Changing a nanobody against PTS sugar transporter subunit IIB

The surface this nanobody covers is formed by the end of a helix and two neighbouring loops, where polar side chains and exposed backbone lie beside aromatic rings. It belongs to subunit IIB of a PTS sugar transporter from the Terrabacteria group, and the sequence may represent a single domain. Every structure and every change in binding described here comes from computer prediction, with nothing measured at the bench.

Target: MKRIIVACQGAVATSTIVKSKLKNFLDENGLEGQYEIVQCKVSEAQAKSRNADLCLETTQIVGEFFCPTYSAVPFLTKRGLPELKEKILEALK

Starting nanobody: QVQLVESGGALVQPGGSLRLSCAASGFTASSFGSRWYRQAPGKEREWVAGMNKKGTLISYEDSVKGRFTISRDDARNTVYLQMNSLKPEDTAVYYCNVNARRNYWGQGTQVTVSS

Predicted starting complex, target first:
Amino acid sequence: MKRIIVACQGAVATSTIVKSKLKNFLDENGLEGQYEIVQCKVSEAQAKSRNADLCLETTQIVGEFFCPTYSAVPFLTKRGLPELKEKILEALK
Amino acid sequence: QVQLVESGGALVQPGGSLRLSCAASGFTASSFGSRWYRQAPGKEREWVAGMNKKGTLISYEDSVKGRFTISRDDARNTVYLQMNSLKPEDTAVYYCNVNARRNYWGQGTQVTVSS
């Protein structure tokens, strides 16, 4: 079971949108039923990354994490989305 | 093929020390974060220690902090867990996980702390 963190600065609406787009992408790529997505605040993400496989932050990435961590902005803007998708799949191999 | 093989578990007295090894093959361990878990009889597997890919960020479960040290030897492709001041509550099968493959776990190595 892969554990994925979606972190945002406070309001959960953006992270909920990212979670939905991420779920659709992962299900389309054969990972349905093989992951769980944990939404949390950015302040909690480092600690939660200790037992996670991937972390997506809805804004700019700050700090170090215990797992691969990328900005989820491309899910919102579509800019750089193919590159982000490749990184996500690589992290979840 | 990807393999993780834990070793170094033994029977030790309270206060004793052990060094566990996790030999990785089929991939480069330093390309991923490294983690140790343990499972006591009748309990769920619990996270014990973790280190990020670069080795610059290290964290421990509260009950082992100050007693256990995670490390990695890149030349030997091996992750270690140094366990000092062992207590009976540390008795468990210990597993390593280098996040290279989904759902892969080795057989583990038994640590027993008893008089």

Residues are numbered sequentially along each chain, not by an antibody scheme. In the starting model, the binder's CDR1 and framework meet target residues R50 to A52, while CDR2 reaches Q46, R50 and E64 to F66. All changes are made in the binder. Each mutant is built from and compared with the current lead, the best design so far, which is initially the starting nanobody.

1. The first mutant combines R35→K in CDR1 with N103→T in CDR3. R35 hydrogen-bonds to the backbone of target R50 and A52 and rests against N51, whereas N103 has no lasting contact. Predicted affinity decreases. The mutant cannot be placed reliably on the target, and this pairing alone does not show which change is responsible.

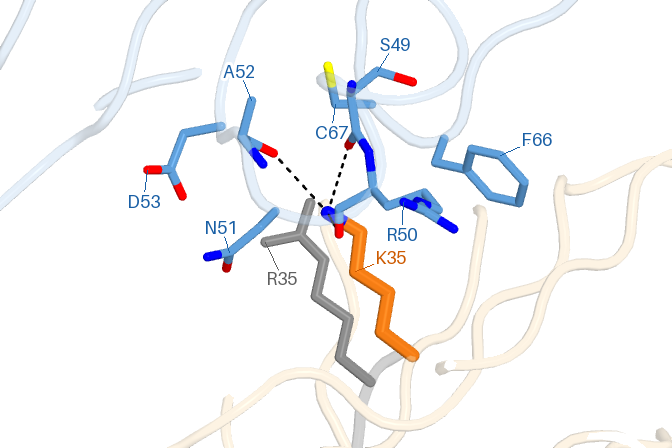
R35→K beside target R50, N51 and A52, with the old side chain in gray, the new one in orange and target residues in blue. Throughout, dashed lines are the polar contacts of just the one model drawn; the discussion ignores those that don't recur across predictions.

2. N52→K in CDR2 is paired with N99→D in CDR3. N52 grazes target E64, F65 and F66, and N99 lies at the edge of target A52 and D53. Computed binding goes down sharply, and no dependable complex emerges. Lysine may be too long for its site, or aspartate may be repelled by target D53, but the effects cannot be separated.

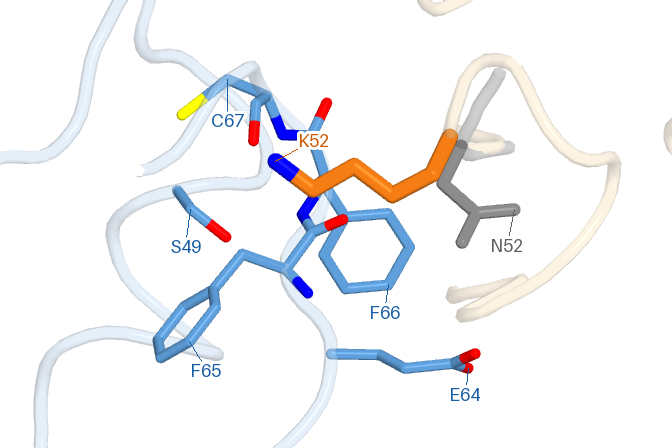
N52→K near target E64, F65 and F66, with the mutant laid onto the earlier pose.

3. Next, R35→K is made alone, replacing the arginine that bonds to the backbone of target R50 and A52. This mutant is a poorer predicted binder, with an uncertain position on the target. Positive charge is evidently not enough. Arginine's flat guanidinium group can donate hydrogen bonds to several carbonyls at once, a geometry that lysine's amino group probably cannot reproduce.

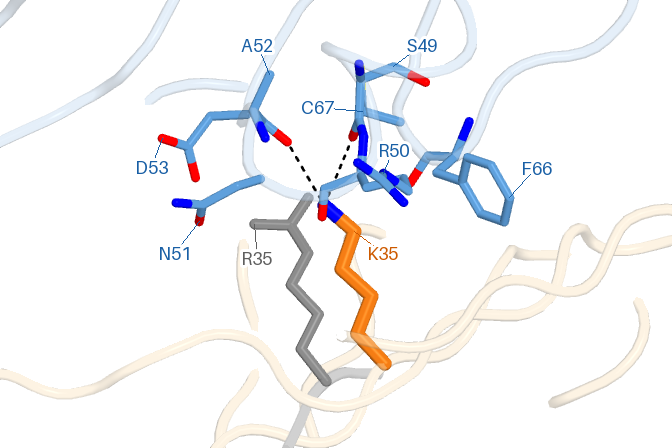
R35→K with target S49 to D53, F66 and C67.

4. R102→Y replaces a CDR3 arginine that only brushes target K2 and K93. Predicted affinity is essentially unchanged, and the lead is kept. The tyrosine finds no stable partner. Removing a positive charge near lysines might seem helpful, but the position appears too peripheral in this pose to matter.

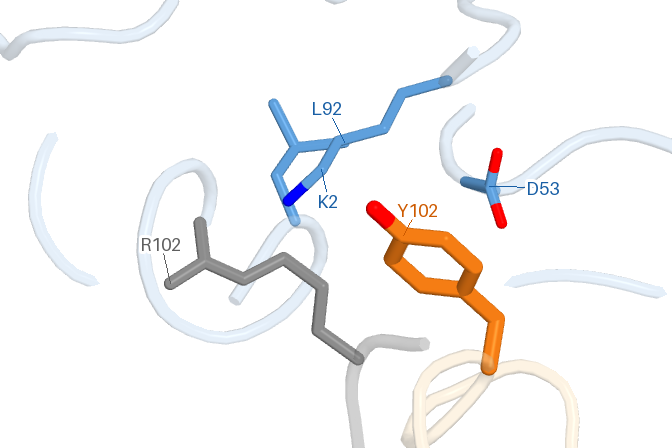
R102→Y near target K2, D53 and L92, with the old binder laid onto the new pose.

5. N52→W and N99→R enlarge the two asparagines that skim target E64 to F66 and target A52 and D53, respectively. The predicted effect is strongly negative. No reliable binding mode is found, even though arginine could in principle pair with target D53. One or both sites may lack room for a large side chain.

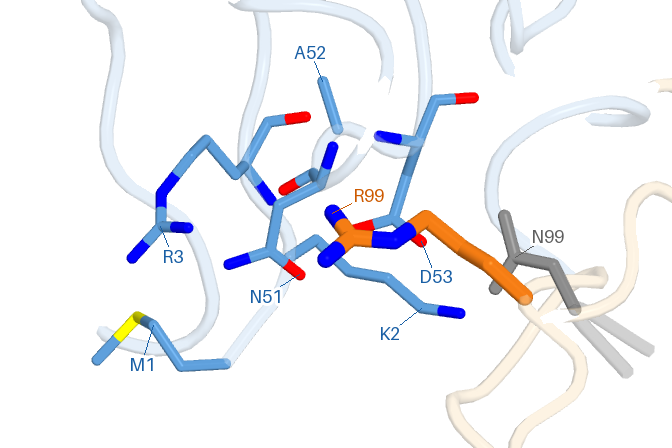
N99→R near target N51, A52 and D53, with the mutant laid onto the earlier pose.

6. In CDR2, S59→K replaces a serine that hydrogen-bonds to target R50 and lies against F66. The change is expected to reduce affinity. The model leaves the complex unresolved, but a plausible reason is that lysine cannot accept a hydrogen bond from arginine and brings a like charge close to it.

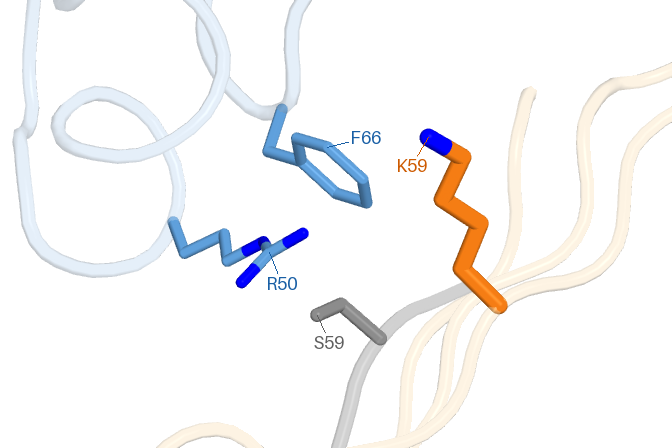
S59→K beside target R50 and F66.

7. L57→V shortens the CDR2 leucine that nestles among target Q46, E64, F65 and F66. Computed binding falls steeply, and the mutant has no well-defined placement. Valine is still hydrophobic, but it branches nearer the backbone and probably cannot reach far enough to cover this patch.

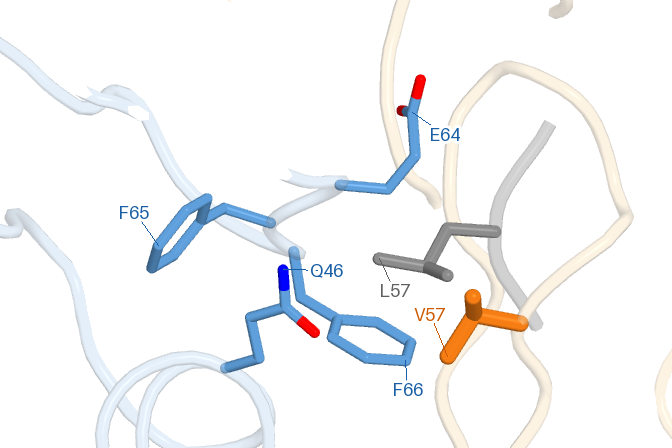
L57→V among target Q46, E64, F65 and F66.

8. This mutant joins N52→K with R102→Y, altering residues that lightly touch target E64 to F66 and target K2 and K93, respectively. It is a much poorer predicted binder, without a trustworthy pose. Because R102→Y alone makes little difference, suspicion falls on the lysine at 52, whose length may outweigh any attraction to target E64.

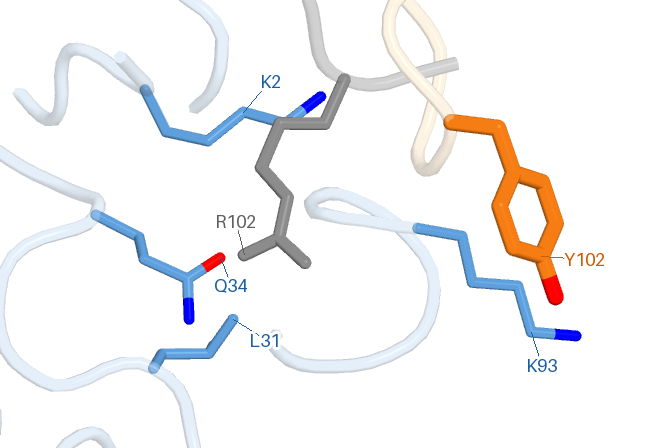
R102→Y near target K2 and K93, with the mutant laid onto the earlier pose.

9. R35→P and L57→F alter both the arginine bonded to the backbone of target R50 and A52 and the leucine set against target Q46 and E64 to F66. Predicted affinity decreases greatly, and no convincing complex forms. Proline offers no hydrogen-bond donor and may distort the binder's backbone, while phenylalanine may be too bulky. Either could account for the loss.

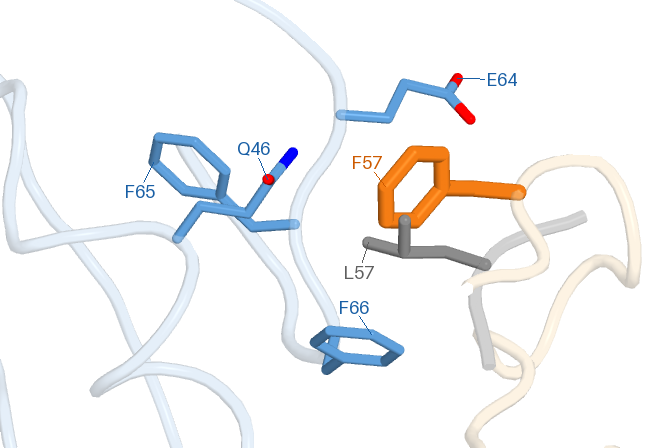
L57→F among target Q46, E64, F65 and F66.

10. L57→I keeps the size of the side chain facing target Q46, E64, F65 and F66 but moves its branch point. The predicted effect is negative, though less severe than with valine, and the pose is again uncertain. Taken together, the two results suggest that this patch favors leucine's shape as well as its reach.

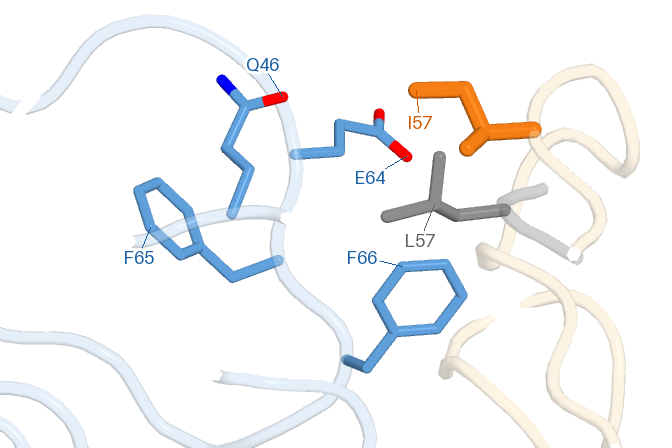
L57→I against target Q46, E64, F65 and F66.

11. G33→I adds a side chain at a CDR1 position that has no consistent contact with the target. The change is expected to enhance affinity, and the mutant becomes the current lead. I33 lies against target F66, C67 and P68, probably covering a nonpolar patch that glycine leaves bare. The binder also shifts. Its K54 gains a salt bridge to target E64, and its W47 meets target N51 as R35 and Y37 lose their contacts with that residue.

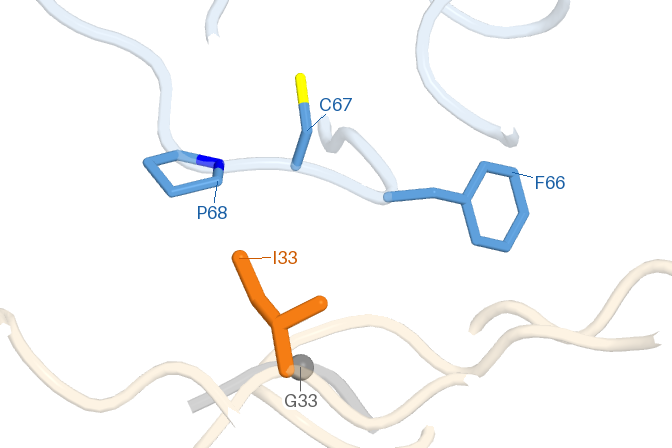
G33→I beside target F66, C67 and P68, with the old binder laid onto the new pose.

12. N99→A trims the CDR3 asparagine, which in the current lead rests on target P68. Computed binding goes up markedly, and the change joins I33 in a new lead. Alanine keeps the P68 contact, and its methyl group probably suits the proline ring better than a polar amide does. Elsewhere, binder R35 reaches target F66, binder Y37 bonds to the backbone of target R50, and binder N52 bonds to target E64, while binder W47 and S59 give up some contacts.

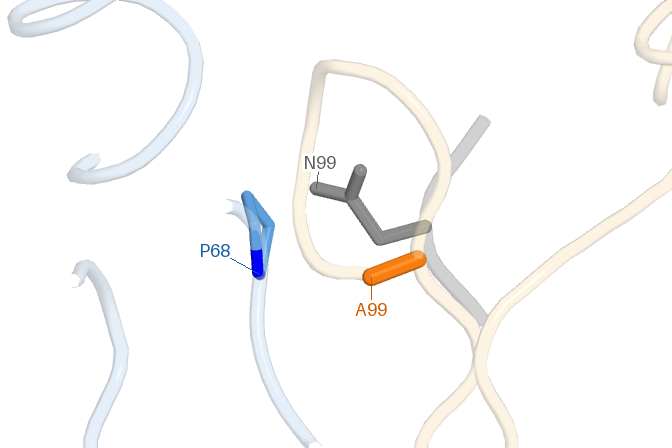
N99→A against target P68.

13. K54→N replaces the CDR2 lysine that lies along target E64 and forms a salt bridge with it. Predicted affinity stays about level, so the lead retains K54. Asparagine hardly reaches the glutamate. The salt bridge therefore seems to contribute little, as is common for charge pairs exposed to water.

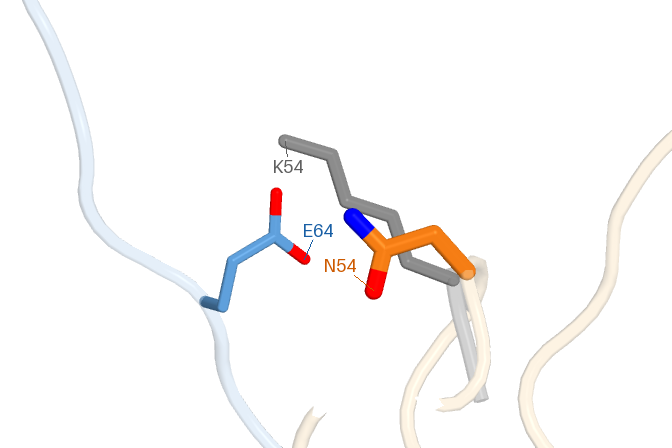
K54→N near target E64.

14. N103→M changes a CDR3 residue that now hydrogen-bonds to the backbone of target D53 and A91. The mutant is a poorer predicted binder. Methionine settles against target D53 and P68 but makes neither hydrogen bond, and binder R35 loses its packing with target F66 and C67. Nonpolar contact apparently does not compensate for leaving these backbone groups without a partner.

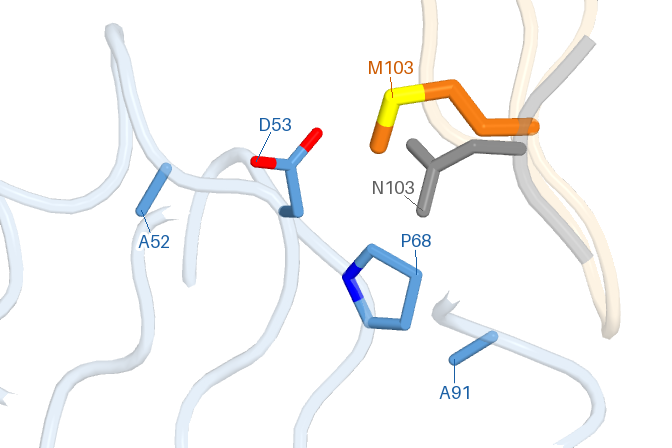
N103→M among target A52, D53, P68 and A91.

15. A100→L enlarges a CDR3 residue on the fringe of target P68 and Y70. The predicted effect is neutral, and the change is not kept. Leucine makes the same glancing contacts as alanine, which suggests that its extra atoms point away from the target.

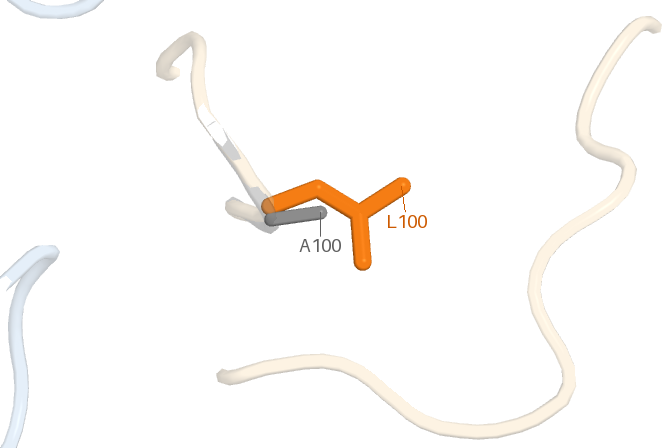
A100→L, with no target residue close enough to be drawn.

16. I33→T is combined with S59→Y. I33 covers target F66, C67 and P68, while S59 bonds to target R50 and touches F66. Predicted affinity decreases substantially. Threonine retains only the F66 contact, and tyrosine leans on R50 and F66 without the hydrogen bond. Among other rearrangements, binder Y37 loses its bond to the target R50 backbone. Both reduced nonpolar cover and lost hydrogen bonds may contribute.

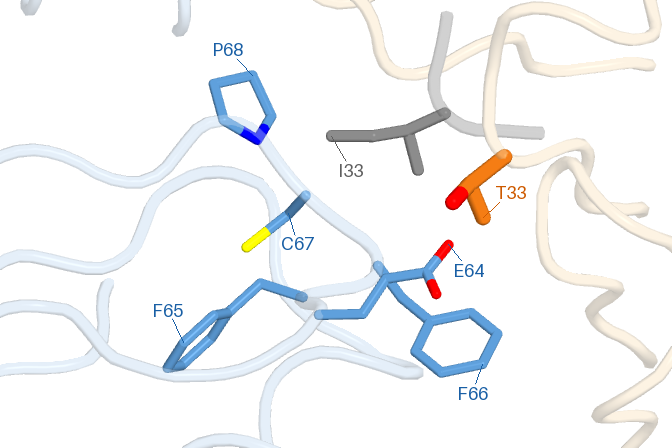
I33→T beside target F66, C67 and P68.

17. N52→S and N103→H replace the asparagines that bond, respectively, to target E64 and to the backbone of target D53 and A91. The mutant is a better predicted binder and becomes the current lead, keeping I33 and A99. Serine preserves the E64 bond and also packs against that residue. Histidine keeps the D53 backbone bond and lies against target D53, P68 and A91, so unlike methionine it offers both polarity and packing. Binder Y37 regains its bond to target N51, and binder K54 trades its salt bridge for a backbone hydrogen bond with target E64. Neither change is tested alone, so the gain belongs to the pair.

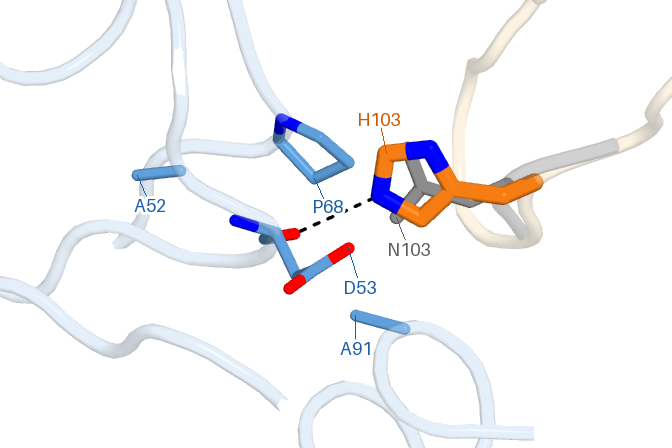
N103→H among target A52, D53, P68 and A91.

18. T56→N alters a CDR2 threonine that hydrogen-bonds to target E64. Computed binding hardly moves, and T56 stays. Asparagine loses the bond and only grazes the glutamate. Binder S52 and K54 also engage E64 in the lead, which may make this bond dispensable.

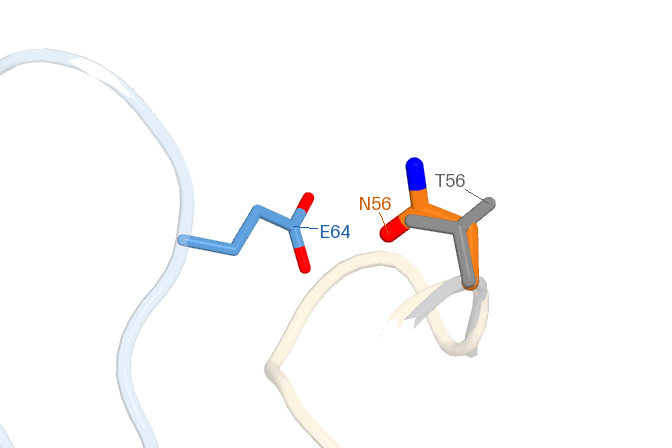
T56→N near target E64.

19. R35→F is paired with S59→V. R35 now bonds to the backbone of target S49, R50, A52 and F66, and S59 bonds to target R50 and touches F66. The pair is expected to reduce affinity greatly. Both new side chains touch target F66, but neither can form hydrogen bonds. Binder I33 also loses target P68, and binder Y37 and W47 lose target N51. The missing polar bonds are a likely cause, although the share of each change is unknown.

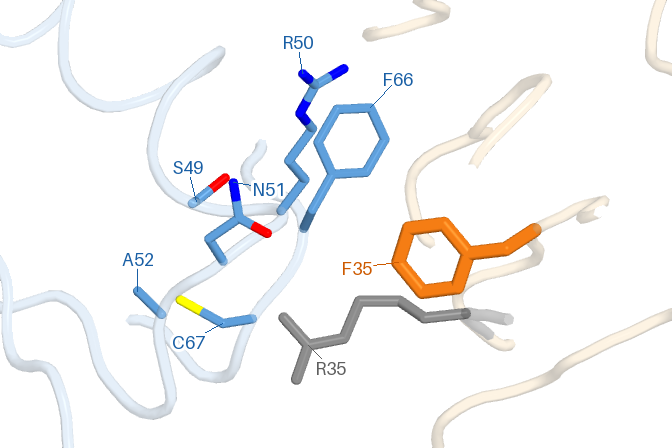
R35→F near target S49, R50, A52 and F66.

The best design overall is mutant 17, which carries G33→I, N52→S, N99→A and N103→H. It is a far better predicted binder than the starting nanobody, and its interface is modelled with confidence.

Final nanobody: QVQLVESGGALVQPGGSLRLSCAASGFTASSFISRWYRQAPGKEREWVAGMSKKGTLISYEDSVKGRFTISRDDARNTVYLQMNSLKPEDTAVYYCNVAARRHYWGQGTQVTVSS

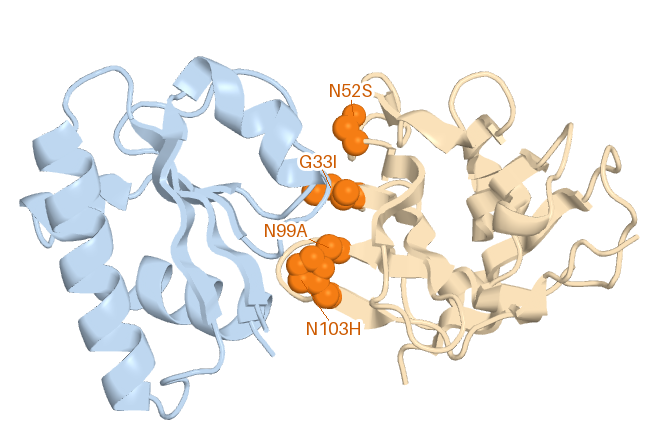
The whole final complex, with the target in pale blue, the binder in pale orange and the side chains that differ from the start as orange spheres.

Against this target, the predictions favor hydrogen bonds to exposed backbone alongside closely fitted nonpolar contacts. Arginine at binder position 35 serves the backbone of target S49, R50, A52 and F66, with framework Y37 and W47 beside it at target R50 and N51. The target's F66 to P68 patch is best covered by isoleucine at binder position 33 and a small alanine at 99. Leucine is preferred at 57, against target Q46, E64 and F66, and serine at 59, where it can bond to target R50.

Small polar residues suit binder position 52, facing target E64, and position 103 appears to need a hydrogen-bonding side chain for the target D53 backbone. Serine and histidine are the favored pair. Binder positions 54, 56 and 100 tolerate the changes tried. So does 102 in the starting pose, although R101 and R102 both form salt bridges with target E90 in the final model and are untested there.

The predictions argue against lysine at binder positions 35 and 59, valine or isoleucine at 57, and methionine at 103. Large side chains at 52 and charged ones at 99 also look unfavorable, though that evidence comes only from double mutants.